# Mutating a nanobody against an ArsR family regulator

An asparagine sits in a loop of the target, an ArsR family transcriptional regulator from Bacteroidota, where both its amide side chain and its backbone can form hydrogen bonds. Around it, helices present hydrophobic residues, a tyrosine and several glutamates.

Target sequence: MKLINFDQQELEQKSEALKAMAHPVRLAILQYLIENKKLSVTEIHELLNMEQATTSHHLGILKNRGVLASQRDGKNTFYFIRNEQMKKLVETIISAKI

Starting nanobody: QVQLVETGGGLVQAGGSLRLSCAASGRTSSIGIMAWFRQAPGTEREFVALIVRAGATIYADSVKGRFVISRDNDKNMAYLQMNSLKSEDTAIYYCGALVKGRFVPGQRPENYNYWGQGTQVTVSS

In silico complex, binder last:
Amino acid sequence: MKLINFDQQELEQKSEALKAMAHPVRLAILQYLIENKKLSVTEIHELLNMEQATTSHHLGILKNRGVLASQRDGKNTFYFIRNEQMKKLVETIISAKI
Amino acid sequence: QVQLVETGGGLVQAGGSLRLSCAASGRTSSIGIMAWFRQAPGTEREFVALIVRAGATIYADSVKGRFVISRDNDKNMAYLQMNSLKSEDTAIYYCGALVKGRFVPGQRPENYNYWGQGTQVTVSS
């Protein structure tokens, strides 16, 4: 049997990222960002067919918990999945059959 | 309150190209998503591609890299450039419009509020 060394703070951060993904709207956002590397707030709320304010709230949750990052390009703010490891995790979740 | 008219269908050789157009009229400001679906005899309507007002697009895997959807919001037009056509692309192509306001997937034909009458695309070998 192997002793597990764990970092409690790191586990809490990972838990918060998983919680951020645990919502139907936020999973839909992630699916679109798998298919379209980066998208503006305007594009995302139109793909979801939802109001922009509600969409921005969900994007904020995903960004603040380390799932998404954003980048300003001129007048537009674009969102994307933070890194390749997170992208692989999201792809696994989206493709899993439950 | 929205009317859609497709044009540009026809007969084309495999490997060829066609461009479909969809003209929207009426209360066009209510339209959020415009899309193309297709239907072969004995099948259900199949998603092809969609585009939102801001320009984001989604494609069915079977047409990725061969078809390009585009939209002119000022003219209330959507277009489907179809390249490298295959016999499997033979179908009636329908333009659909999804009204703003509900969290529903745009890939599902049952969520669309308005449809055109369709235009036939036939790809011969």
């Amino acid at each position: 049997m192997k002793l597990i060394n764990f970092d409690q703070q790191e586990l809490e951060q990972k838990s918060e990222a998983l919680k951020a993904m645990a919502h139907p709207v936020r999973l839909a956002i992630l699916q679109y960002l798998i298919e379209n590397k980066k998208l503006s707030v305007t594009e995302i709320h139109e793909l979801l067919n939802m109001e922009q304010a509600t969409t921005s709230h969900h994007l904020g949750i995903l960004k603040n918990r380390g799932v998404l990052a954003s980048q300003r390009d001129g007048k537009n703010t674009f969102y994307f999945i933070r890194n390749e490891q997170m992208k692989k995790l999201v792809e696994t979740i989206i493709s899993a059959k439950i | 309150q929205v009317q859609l008219v497709e044009t540009g269908g026809g007969l084309v050789q495999a490997g060829g190209s066609l461009r479909l157009s969809c003209a929207a009229s009426g209360r066009t400001s209510s339209i959020g998503i415009m899309a193309w679906f297709r239907q072969a005899p004995g099948t259900e309507r199949e998603f092809v591609a969609l585009i939102v007002r801001a320009g984001a697009t989604i494609y069915a895997d079977s047409v990725k890299g061969r078809f390009v959807i585009s939209r002119d919001n000022d003219k209330n037009m959507a277009y489907l450039q179809m390249n490298s056509l295959k016999s499997e692309d033979t179908a009636i192509y329908y333009c659909g419009a999804l009204v703003k306001g509900r969290f529903v997937p745009g890939q599902r034909p049952e969520n669309y509020n308005y449809w055109g009458q369709g235009t036939q695309v036939t790809v011969s070998s």

Residues are numbered sequentially along each chain, without an antibody numbering scheme. All structures and binding outcomes here are computed predictions, and none comes from an assay.

The asparagine is target Asn49. The nanobody's CDR3 loop lies against it and the nearby hydrophobic residues, while CDR2 meets target Tyr32, Thr42, Glu43, Glu46 and Leu47. Each round mutates the running best, initially the starting nanobody, and is compared with it.

## Round 1: G101H

Problem: Gly101, in the binder's CDR3, only grazes target Asn49. What happens with histidine here?

Solution: The mutation is expected to reduce affinity. His101 makes a backbone hydrogen bond to Asn49 and rests against target Glu51, so the cost may lie in giving up glycine's backbone freedom.

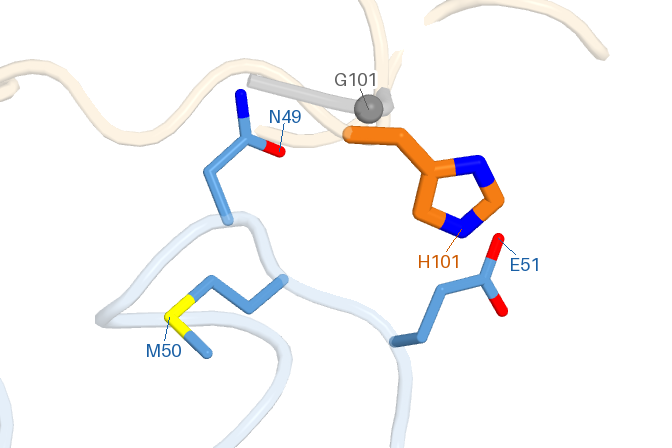
G101H beside target Asn49, Met50 and Glu51, with the old side chain gray, the new one orange and target residues blue. Only one of the repeated predictions is pictured each time, with dashes for its possible hydrogen bonds; a bond that most other predictions lack is treated as absent in the text.

## Round 2: A54P

Problem: Binder Ala54, in CDR2, lies against target Thr42 and Glu43, and its backbone hydrogen-bonds to Glu46. How does proline fare?

Solution: A sharp reduction in affinity is expected, and the variant cannot be placed reliably on the target. Proline has no backbone NH and restricts the loop's shape, either of which could disrupt the bond to Glu46.

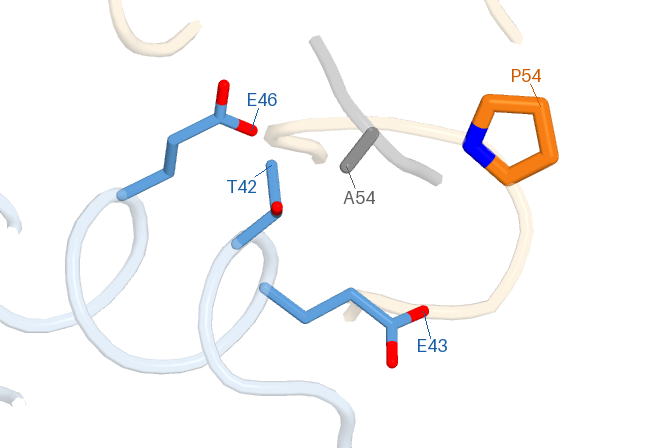
A54P laid onto the earlier design's pose, near target Thr42, Glu43 and Glu46.

## Round 3: F103I

Problem: Binder Phe103, in CDR3, nestles among target Val25, Ala28, Leu48 and Met50. What does isoleucine do in its place?

Solution: It is expected to reduce affinity greatly, and no trustworthy binding geometry emerges. Although hydrophobic, the shorter, branched side chain probably cannot cover this patch as a flat ring does.

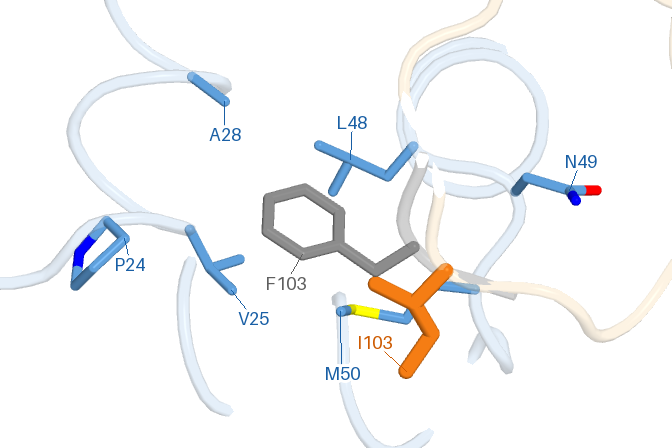
F103I with target Pro24, Val25, Ala28, Leu48, Asn49 and Met50.

## Round 4: R102Q

Problem: Binder Arg102 makes two backbone hydrogen bonds with target Asn49, one to that residue's own backbone. What follows from glutamine?

Solution: Affinity is expected to stay about the same. Gln102 loses the backbone-to-backbone bond but keeps the other, suggesting that arginine's charge adds little. The running best retains Arg102.

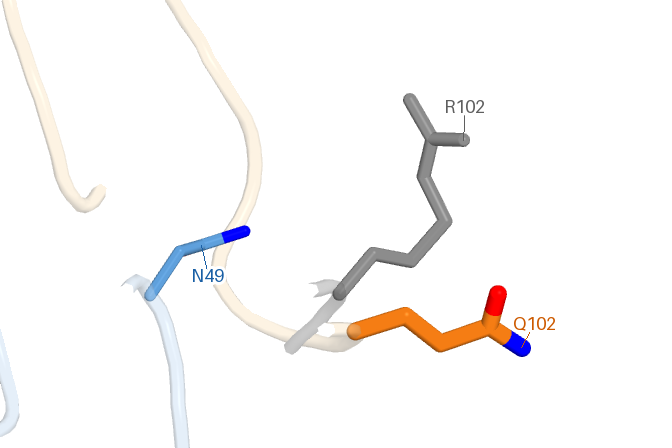
R102Q beside target Asn49.

## Round 5: A54R

Problem: Binder Ala54 touches target Thr42 and Glu43 and bonds through its backbone to Glu46. How does arginine suit these acidic neighbors?

Solution: The mutation is expected to reduce affinity. Arg54 keeps the backbone bond and leans on Thr42 and Glu46, but loses Glu43 and forms no salt bridge. A small side chain probably fits this helix better.

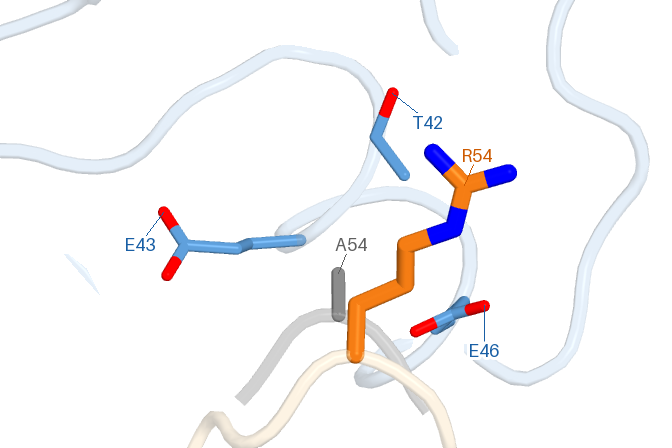
A54R with target Thr42, Glu43 and Glu46.

## Round 6: G101R

Problem: Binder Gly101 brushes target Asn49. What is the effect of a long, charged arginine?

Solution: Reduced affinity is expected. Arg101 only skims target Asn49 and Met50, apparently gaining little in exchange for glycine's flexibility.

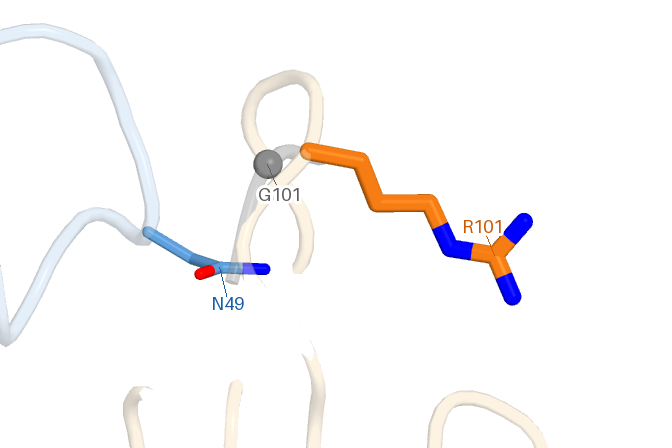
G101R beside target Asn49.

## Round 7: I58T

Problem: Binder Ile58, in CDR2, rests on target Tyr32. What changes with the smaller, polar threonine?

Solution: Affinity is expected to be largely unchanged. Thr58 has only light contact with target Tyr32, Glu35 and Leu47, so close packing here seems dispensable. Ile58 stays.

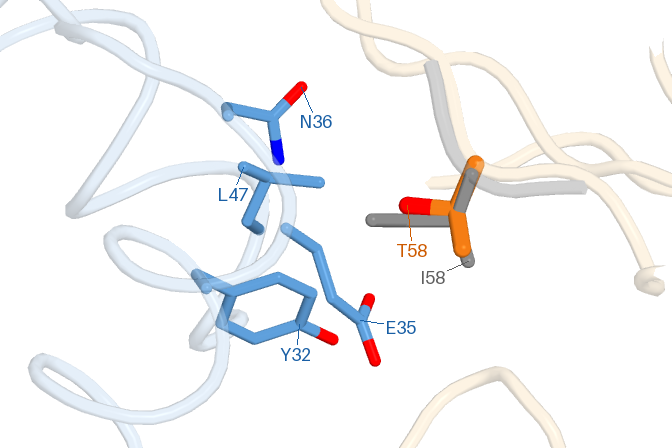
I58T with target Tyr32, Glu35, Asn36 and Leu47.

## Round 8: R53K

Problem: The backbone of binder Arg53, in CDR2, hydrogen-bonds to target Glu46. How does lysine compare?

Solution: No appreciable change in affinity is expected. Lys53 keeps the bond, as suits a main-chain contact, and binder Gly101 gains a backbone-to-backbone bond with target Asn49. The mutation is not carried forward.

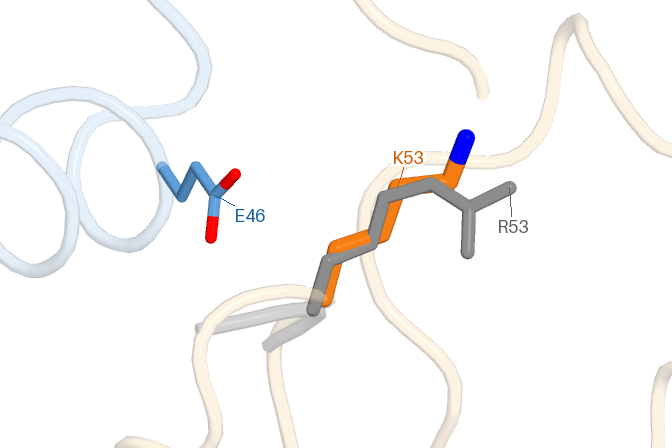
R53K beside target Glu46.

## Round 9: L98I

Problem: Binder Leu98, early in CDR3, makes glancing contact with target Asn49. What does its isomer isoleucine do?

Solution: L98I is expected to enhance affinity and joins the running best. Ile98 touches Asn49 just as lightly, so the contacts do not explain the gain. Branching nearer the backbone may steady the loop.

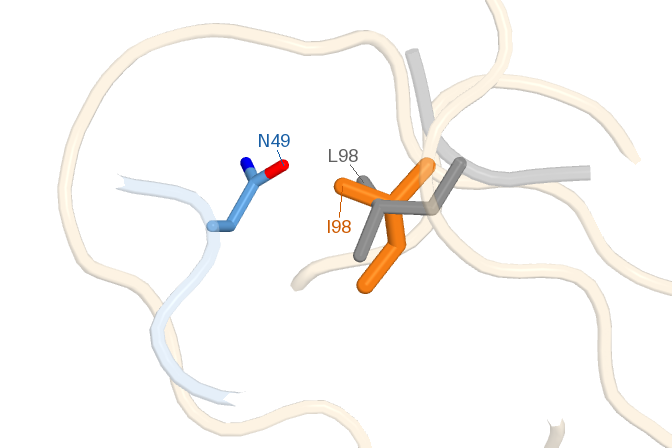
L98I beside target Asn49.

## Round 10: I58V

Problem: In the running best, binder Ile58 lies against target Tyr32 and Leu47. What comes of shortening it to valine?

Solution: Affinity is expected to hold roughly steady. Val58 keeps Tyr32 and loses Leu47, again suggesting a tolerant position. Ile58 is retained.

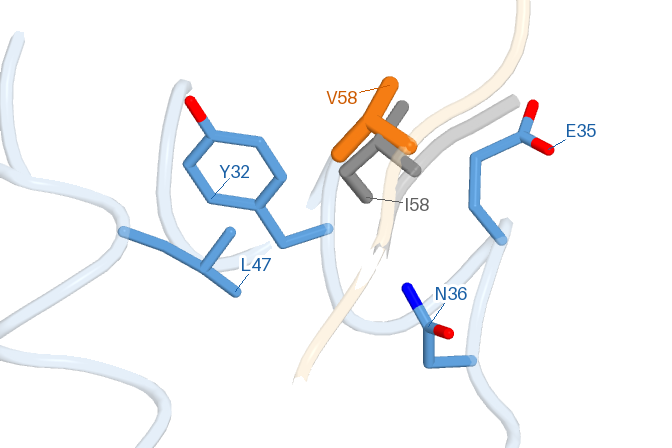
I58V with target Tyr32, Glu35, Asn36 and Leu47.

## Round 11: G101S

Problem: Binder Gly101 now grazes target Asn49 and Met50. How does a small serine fare?

Solution: It is expected to reduce affinity substantially. Ser101 still brushes Asn49, and the contacts hardly account for so large a loss. With histidine, arginine and serine all disfavored, the loop may need a backbone shape that glycine adopts most easily.

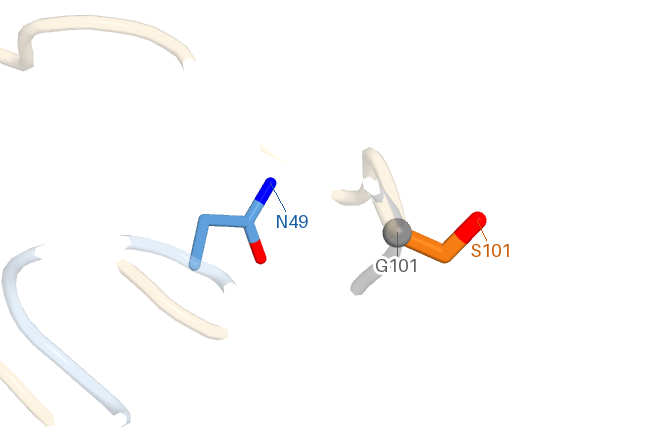
G101S beside target Asn49.

## Round 12: F103Q

Problem: The ring of binder Phe103 covers target Val25, Ala28, Leu48 and Met50. What happens with glutamine?

Solution: A large reduction in affinity is expected. Gln103 retains only Met50, although binder Gly101 gains a backbone hydrogen bond to target Asn49. A polar amide is probably a poor cover for this hydrophobic surface.

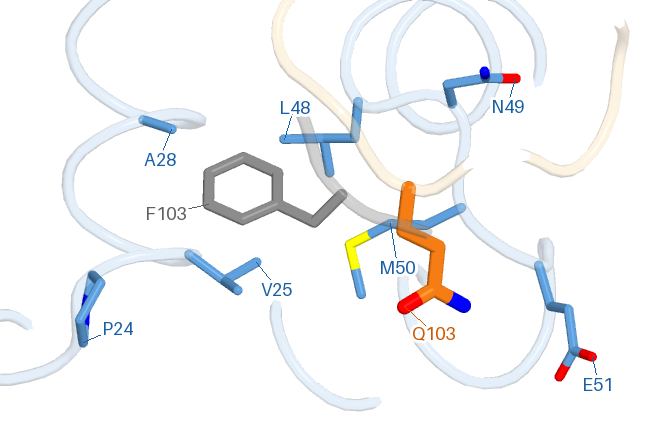
F103Q with target Pro24, Val25, Ala28, Leu48, Asn49, Met50 and Glu51.

## Round 13: K100Y

Problem: Binder Lys100, in CDR3, has faint contact with target Asn49. What does an aromatic tyrosine bring?

Solution: The mutation is expected to reduce affinity steeply. Tyr100 merely skims target Glu46 and Asn49, which leaves the loss unexplained. Lysine's positive charge may suit the nearby glutamates.

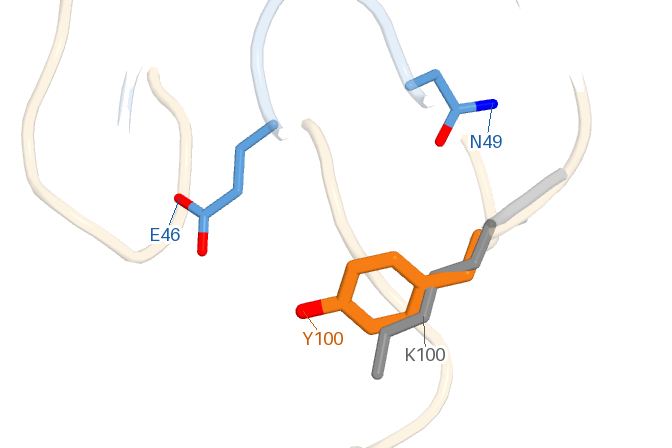
K100Y with target Glu46 and Asn49.

## Round 14: K100Q

Problem: Binder Lys100 sits at the edge of target Asn49. How does a flexible but neutral glutamine compare?

Solution: Affinity is expected to be reduced, though less than with tyrosine. Gln100 has the same faint contact. Both replacements remove a positive charge, a plausible shared cost, although Lys100 shows no salt bridge to the target.

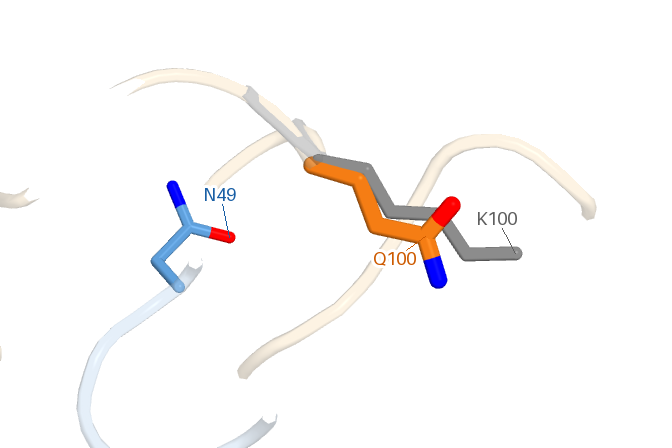
K100Q beside target Asn49.

## Round 15: P105I

Problem: Binder Pro105, in CDR3, has no consistent contact with the target. What follows from isoleucine?

Solution: Enhanced affinity is expected, and P105I joins L98I in the running best. Ile105 itself only brushes target Ala28, but its neighbors gain contacts. Binder Phe103 reaches target Pro24, binder Val104 bonds backbone to backbone with target Leu48, and binder Gln107 hydrogen-bonds to target Tyr32. Removing proline's constraint may let the loop settle more closely.

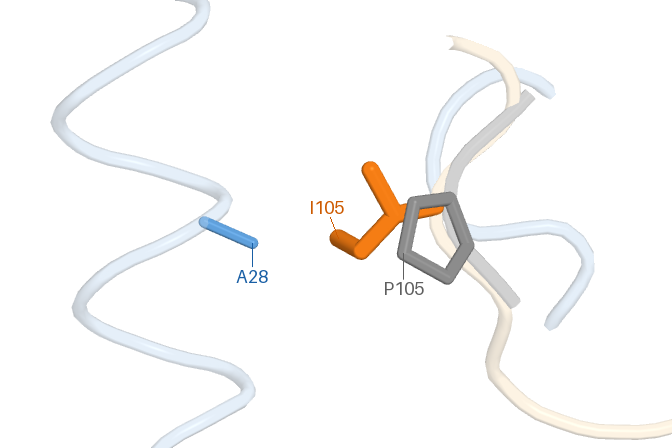
P105I beside target Ala28.

## Round 16: P109A

Problem: Binder Pro109, further along CDR3, also lacks a stable target contact. What does alanine do here?

Solution: Affinity is expected to remain much as it is. Ala109 makes no lasting contact either, so this proline seems to have little influence on the interface. Pro109 stays.

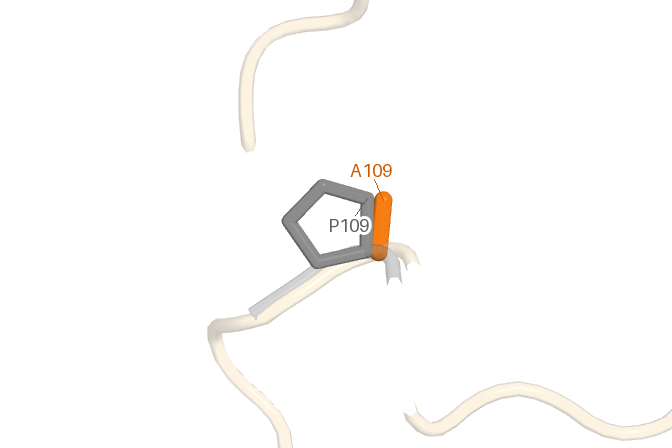
P109A, with no target residue close enough to be drawn.

## Round 17: F103G

Problem: Binder Phe103 now spans target Pro24, Val25, Ala28, Leu48 and Met50. What happens with glycine, which has no side chain?

Solution: The mutation is expected to reduce affinity severely. The hydrophobic contacts vanish, as does the bond from binder Gln107 to target Tyr32. Binder Gly103 and Gly101 both gain backbone hydrogen bonds to target Asn49, but these apparently cannot replace the ring's packing.

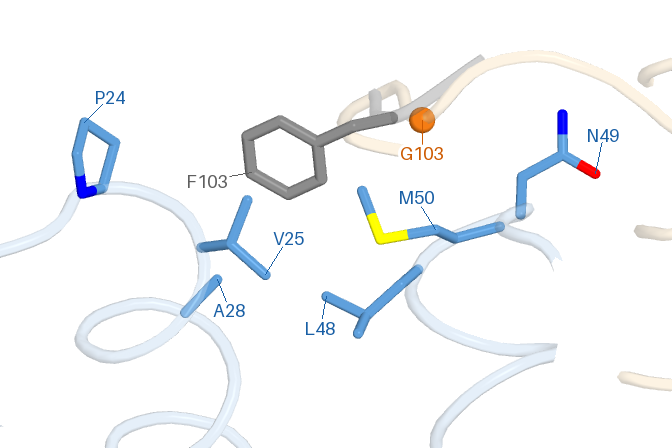
F103G with target Pro24, Val25, Ala28, Leu48, Asn49 and Met50.

## Round 18: I58T

Problem: With L98I and P105I in place, binder Ile58 rests on target Tyr32, Glu35 and Leu47. How does threonine fare in this setting?

Solution: Little change in affinity is expected. Thr58 lightly touches those residues and target Asn36, while binder Phe103 loses target Pro24. Neither change seems to matter much, and Ile58 remains.

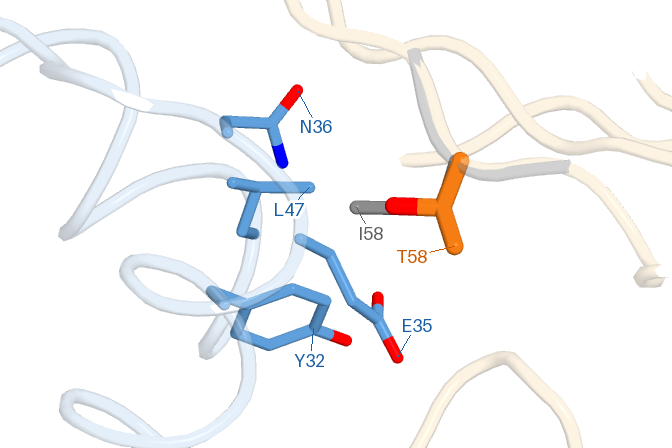
I58T with target Tyr32, Glu35, Asn36 and Leu47.

## The final design

The best design overall carries L98I+P105I. Its modelled interface is confident, and the pair of mutations is expected to enhance affinity greatly over the starting nanobody.

Final sequence: QVQLVETGGGLVQAGGSLRLSCAASGRTSSIGIMAWFRQAPGTEREFVALIVRAGATIYADSVKGRFVISRDNDKNMAYLQMNSLKSEDTAIYYCGAIVKGRFVIGQRPENYNYWGQGTQVTVSS

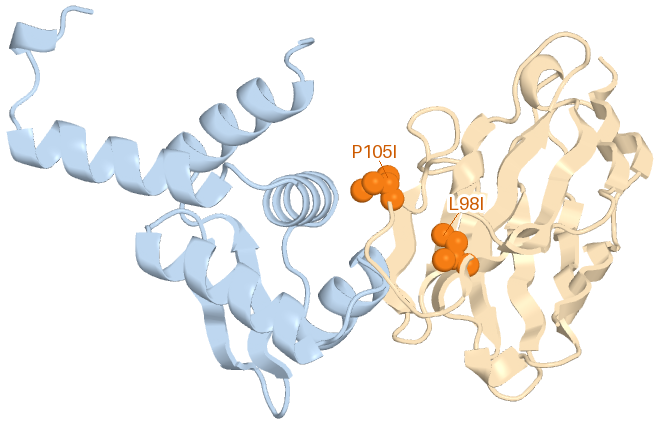
The final complex, with the target pale blue, the binder pale orange and the side chains that differ from the start as orange spheres.

## What this target wants from a binder

The predictions favor a large hydrophobic ring on the patch formed by target Pro24, Val25, Ala28, Leu48 and Met50. Binder Phe103 supplies it, and isoleucine, glutamine and glycine are all expected to reduce affinity greatly.

Around that ring, they favor a CDR3 shaped for hydrogen bonding: the backbones of binder Val99 and Arg102 to target Asn49, binder Val104 to the backbone of target Leu48, and binder Gln107 to target Tyr32. The preferred supporting residues are Ile98, Lys100, Gly101 and Ile105, which touch the target only lightly and may act through loop shape or charge.

In CDR2, binder Val52 and Ala56 lie against the helix bearing target Glu43, Glu46 and Leu47, while the backbones of binder Arg53 and Ala54 bond to Glu46. Small alanine is favored at position 54. Binder positions 53, 58, 102 and 109 tolerate the replacements tried.

The predictions argue against proline or arginine at binder position 54, proline at 105, a side chain at 101, and neutral glutamine or tyrosine at 100. They also argue against trading the ring at 103 for extra hydrogen bonds to target Asn49.